# Designing an antibody Fv against a YdeI/OmpD-associated family protein

The target is a bacterial YdeI/OmpD-associated family protein: MPGNVKAALAKRELMETFRARPDYQQNDYLKWIALAVGPAAKDKRLQQMLEELETGGLFKGEPWTPPTPVTRATSKP

The starting Fv, numbered sequentially along VH and along VL, is: VH: EVKLLESGPGLVQPSQTLSLTCTVSGFSLTEYGVSWVRQPPGKGLEWIAAIYPLGLTVYNSALKSRLSINRDTSKSQVFLKMNSLQTEDTAIYFCTRELYGGGLGYWGPGTMVTVSS VL: DIQMTQSPPSLSASLGDKVTITCQASQDINKFLAWYQQKPGKAPRQLIRYTSRLALGTPSRFSGSGSGRDFSFSISNVASEDIASYYCLQYFFLYTFGAGTKLEIK

Nothing here comes from an assay: every structure and every effect on binding is a model's prediction.

1. How is the VH Tyr100 to Asp variant predicted to bind compared with the parent, the best design so far? Far more weakly. Tyr100 packs against target Arg12, and with Asp the complex cannot be modelled with confidence. Although Asp complements arginine's charge, it lacks the broad ring that probably matters here. The parent stays.

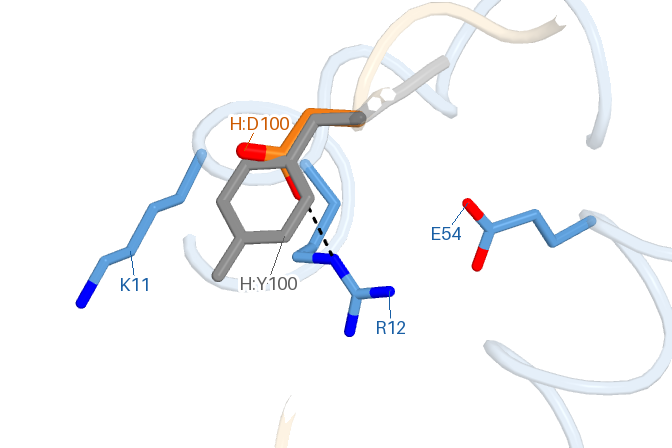
VH Tyr100 to Asp near target Lys11, Arg12 and Glu54, with the old side chain gray, the new one orange and target residues blue. Dashes in these pictures mark polar contacts in a single prediction; the description keeps to bonds found in a majority of the models.

2. Do VH Leu54 to Ile and VL Arg49 to Ile together compromise predicted binding? Yes, and both are dropped. Leu54 rests on target Gln47, Gln48 and Glu51, with a backbone hydrogen bond to Glu51, while framework Arg49 forms a salt bridge with target Glu13. The variant has no reliable pose. Altered branching or the lost charge could be responsible, but this round cannot separate them.

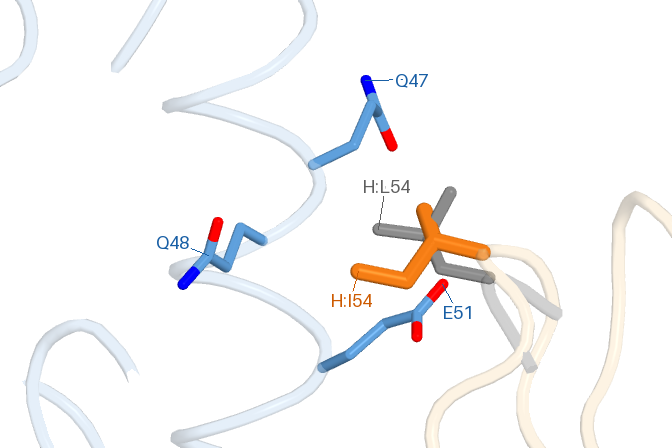
VH Leu54 to Ile beside target Gln47, Gln48 and Glu51.

3. Is the VL Asn30 to His variant expected to be a tighter or a looser binder? Neither; it roughly matches the parent. In CDR-L1, Asn30 only grazes target Ala20, whereas the His ring packs against it. That small contact apparently adds little, and the parent is unchanged.

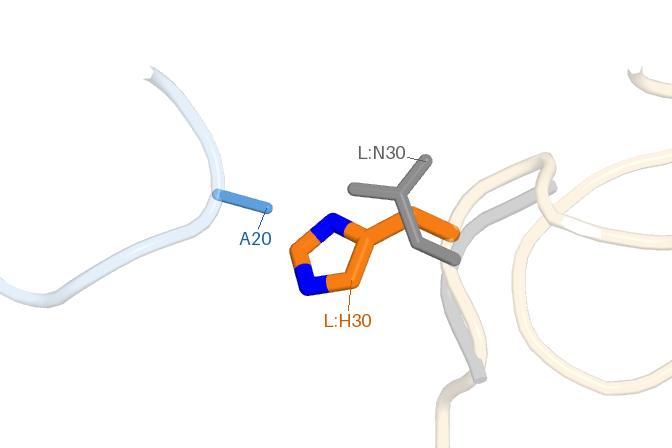
VL Asn30 to His beside target Ala20.

4. Might VH Leu99 to Glu make the Fv a weaker binder? Yes, much weaker by prediction, so Leu stays. This CDR-H3 residue only brushes target Glu54, and the variant cannot be placed confidently. So light a contact hardly explains the loss; an added acid may be repelled by Glu54 or may unsettle the loop.

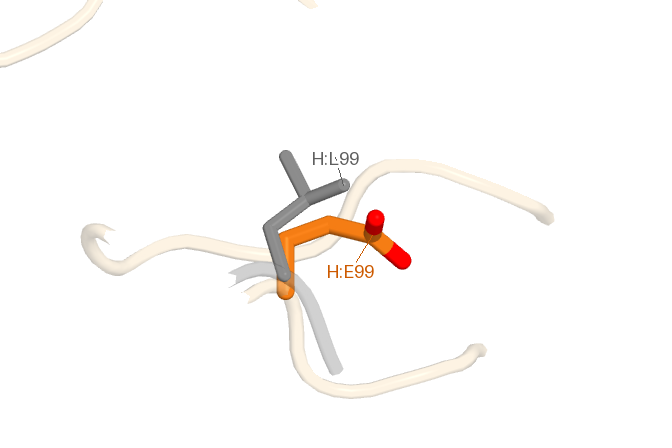
VH Leu99 to Glu, with no target residue close enough to be drawn.

5. How does the VL Phe93 to Gln variant bind in the model? Far more weakly than the parent, which is retained. From CDR-L3, Phe93 lies against target loop residues Gly56, Gly57, Thr65 and Pro66; with Gln, the binding pose becomes uncertain. Glycine and proline offer surfaces well suited to a flat ring, which a flexible polar side chain probably covers poorly.

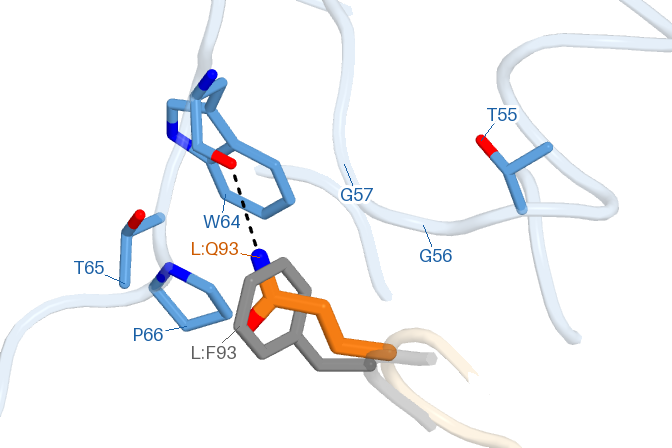
VL Phe93 to Gln near target Gly56, Gly57, Thr65 and Pro66.

6. Do VH Val58 to Ile and VH Gly101 to Asn compromise computed binding? Yes, and neither is kept. Val58 makes marginal contact with target Thr55, and Gly101 forms a backbone-to-backbone hydrogen bond with target Arg12. No dependable pose emerges for the variant. A side chain at 101 may hinder that close approach, though either mutation could contribute.

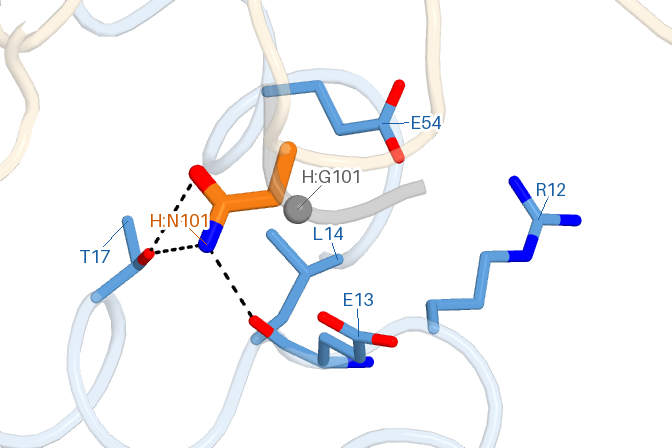
VH Gly101 to Asn near target Arg12, Glu13 and Leu14.

7. With VL Asn30 to His and VL Leu94 to Phe, is predicted binding tighter or looser? Tighter, and both enter the parent. His30 again packs on target Ala20. Phe94 keeps leucine's backbone hydrogen bond to target Thr55 and adds packing on Thr55 and Gly57. Since His30 alone changed little in round 3, the larger Phe ring probably supplies the gain.

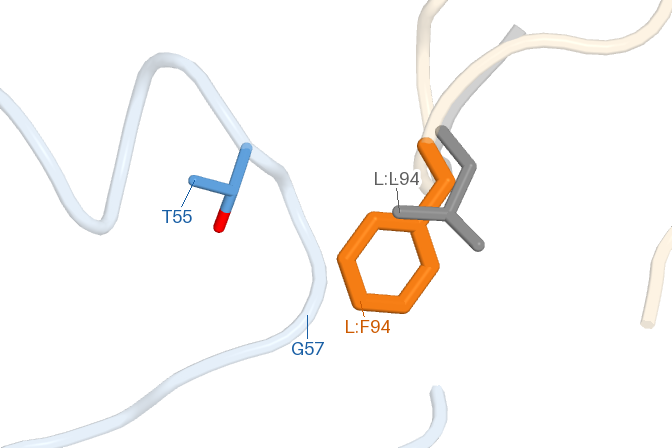
VL Leu94 to Phe beside target Thr55 and Gly57.

8. Might VH Leu54 to Gly and VL Tyr50 to Asn weaken binding? Yes, the model expects a weaker binder, so both are discarded. Gly54 preserves the backbone hydrogen bond to target Glu51 but gives up packing on Gln47 and Glu51. Asn50 hardly reaches target Glu16, against which Tyr50 packs. Both mutations remove contact surface, and their shares of the loss are unknown.

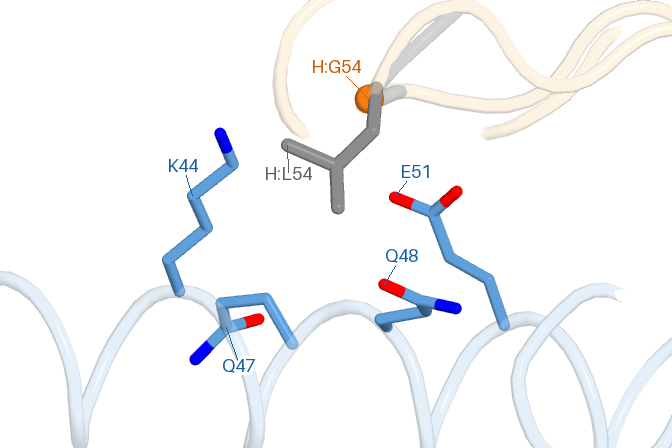
VH Leu54 to Gly near target Gln47, Gln48 and Glu51.

9. How is the VH Leu56 to Val variant expected to bind compared with the parent? More weakly, so it is set aside. In this parent, CDR-H2 Leu56 packs on target Leu58. Val keeps that contact and gains packing and a backbone hydrogen bond with target Glu51. However, VH Pro53 loses its packing on Glu51, and VL Phe94 loses its hydrogen bond to target Thr55 and its packing on Gly57. These losses elsewhere may outweigh the local gain.

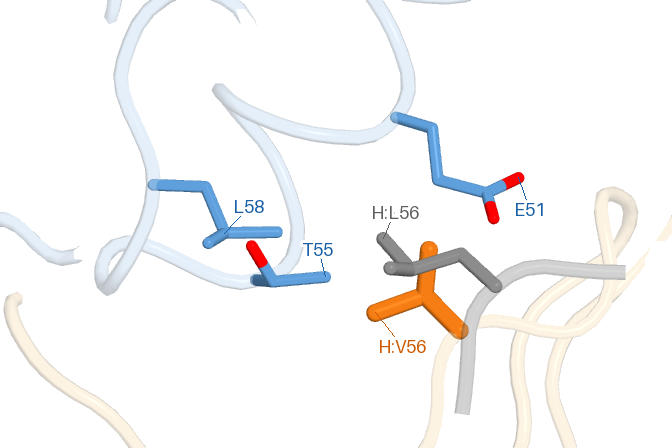
VH Leu56 to Val among target Glu51, Thr55 and Leu58.

10. Does VH Leu56 to Thr compromise predicted binding? No, it improves it, and Thr56 joins the parent. Thr gives up target Leu58 but packs on Glu51 and hydrogen-bonds to it through both backbone and side chain. VH Pro53 again loses its Glu51 contact, but the VL Phe94 contacts survive. Thr and Val are similar in shape, so the hydroxyl, a good partner for a carboxylate, is the likely difference.

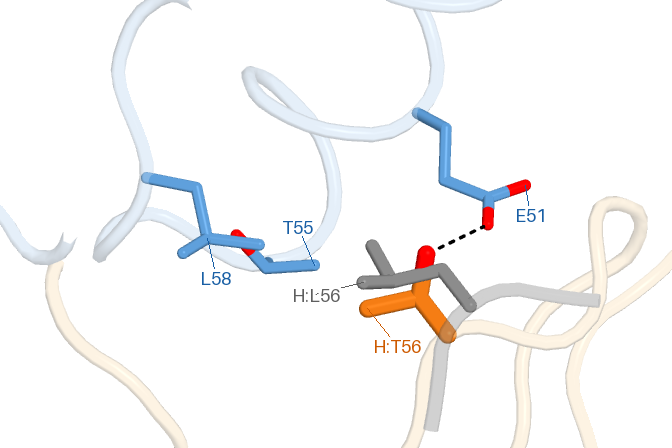
VH Leu56 to Thr among target Glu51, Thr55 and Leu58.

11. Is the VH Glu98 to Arg variant modelled as a tighter or a looser binder? Tighter, and it becomes the parent. Glu98 in CDR-H3 places a negative charge close to target Glu54. Arg instead packs against Glu54 and forms a salt bridge with it, plausibly turning repulsion into attraction.

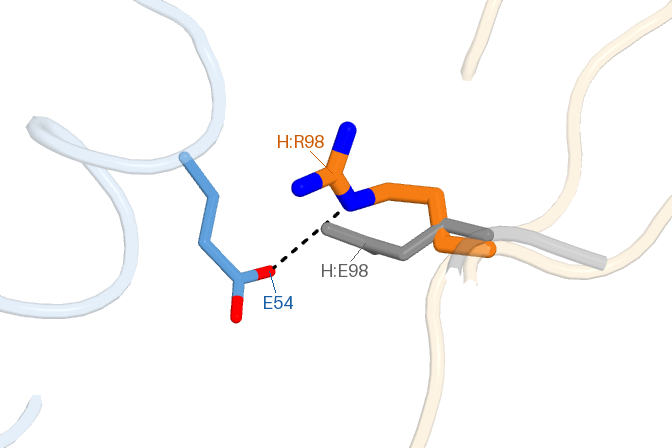
VH Glu98 to Arg beside target Glu54.

12. Might VH Tyr100 to Asp, combined with VL Phe94 to Leu, weaken binding? Yes, predicted binding falls steeply, and the parent stands. Asp100 trades packing on target Arg12 for a salt bridge. Leu94 makes a backbone hydrogen bond to target Thr55, which Phe94 only skims in this parent. Meanwhile, VH Arg98 now lies near the like-charged Arg12, and VH Leu54, Thr56 and Val58 lose packing on target Gln47, Glu51 and Thr55, respectively. Both mutations may contribute, but alongside round 1 this suggests that a salt bridge cannot replace the Tyr ring.

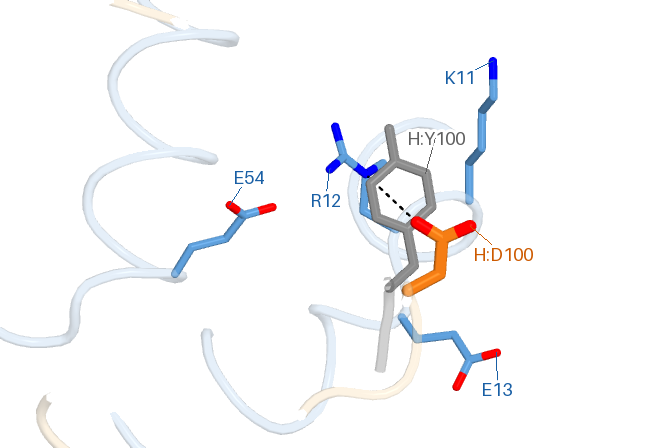
VH Tyr100 to Asp near target Lys11, Arg12, Glu13 and Glu54.

13. How does the VL Phe92 to Leu variant bind in the model? About as well as the parent, which keeps Phe. Both side chains pack on target Pro66, so this CDR-L3 position seems to need hydrophobic surface without requiring a ring.

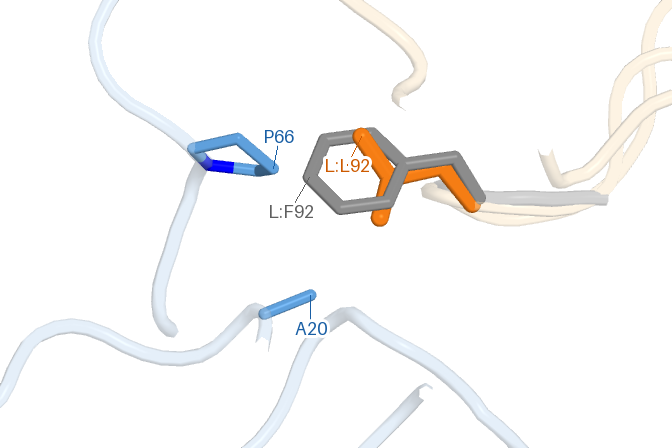
VL Phe92 to Leu near target Ala20 and Pro66.

14. Does VH Gly101 to Val compromise expected binding? Yes, so Gly remains. In this parent, Gly101 lightly touches target Arg12 and Glu13, while Val packs on Glu13. The added contact does not explain the decline. Glycine may allow a CDR-H3 shape that other residues disfavor, which would also fit round 6.

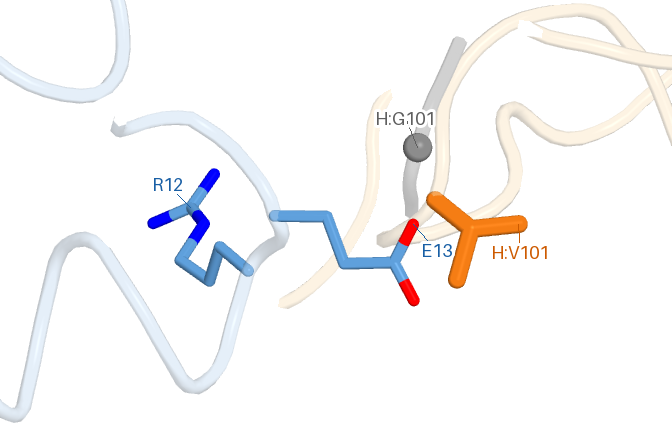
VH Gly101 to Val beside target Arg12 and Glu13.

15. Is predicted binding tighter or looser with VL Gln27 to Lys? Tighter, and the mutation is kept. Gln27 in CDR-L1 just skirts target Pro66, Pro67 and Pro69. The longer Lys hydrogen-bonds to the Pro66 backbone and packs along Pro67, Thr68 and Pro69, and VL Phe94 regains packing on target Gly57. These gains appear to outweigh the loss of a salt bridge between VL Arg53 and target Glu13.

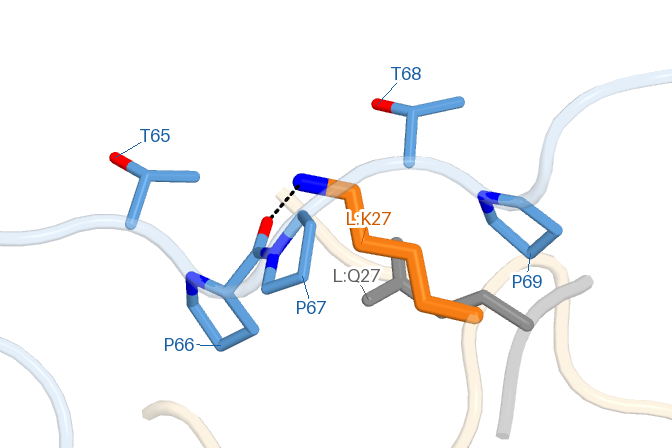
VL Gln27 to Lys along target Pro66, Pro67, Thr68 and Pro69.

The best design carries VH Thr56 and Arg98 with VL Lys27, His30 and Phe94. It has a confidently modelled interface and is predicted to bind far better than the starting Fv.

Its sequence is: VH: EVKLLESGPGLVQPSQTLSLTCTVSGFSLTEYGVSWVRQPPGKGLEWIAAIYPLGTTVYNSALKSRLSINRDTSKSQVFLKMNSLQTEDTAIYFCTRRLYGGGLGYWGPGTMVTVSS VL: DIQMTQSPPSLSASLGDKVTITCQASKDIHKFLAWYQQKPGKAPRQLIRYTSRLALGTPSRFSGSGSGRDFSFSISNVASEDIASYYCLQYFFFYTFGAGTKLEIK

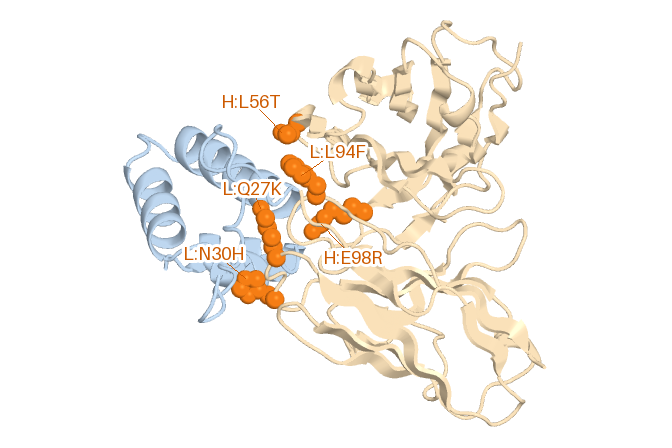
The final complex, with the target pale blue, the binder pale orange and side chains that differ from the start shown as orange spheres.

What does this target want from a binder? Along the helix bearing target Glu51 and Glu54, the predictions favor polar partners: a small hydroxyl side chain at VH 56 and a positive charge at VH 98. VH Tyr52 and Leu54 supply packing beside them.

On the target's loops, the predictions favor aromatic rings at VL 93 and 94, covering Thr55, Gly57, Thr65 and Pro66, and a long hydrogen-bond donor at VL 27 for the proline-rich stretch. Either Phe or Leu serves at VL 92.

Around target Arg12 to Ala20, they favor Tyr at VH 100 and Gly at VH 101. VL Phe32 and Tyr50 pack here too, and VL Arg49 and Arg53 pair with target Glu13 and Glu16 in the final model, though none of these four was tested alone.

The predictions disfavor acids at VH 98 to 100, Val at VH 56 or 101, and Gln in place of the ring at VL 93. A new contact is best judged with the whole interface in view, since several variants gain one and are still predicted to bind more weakly.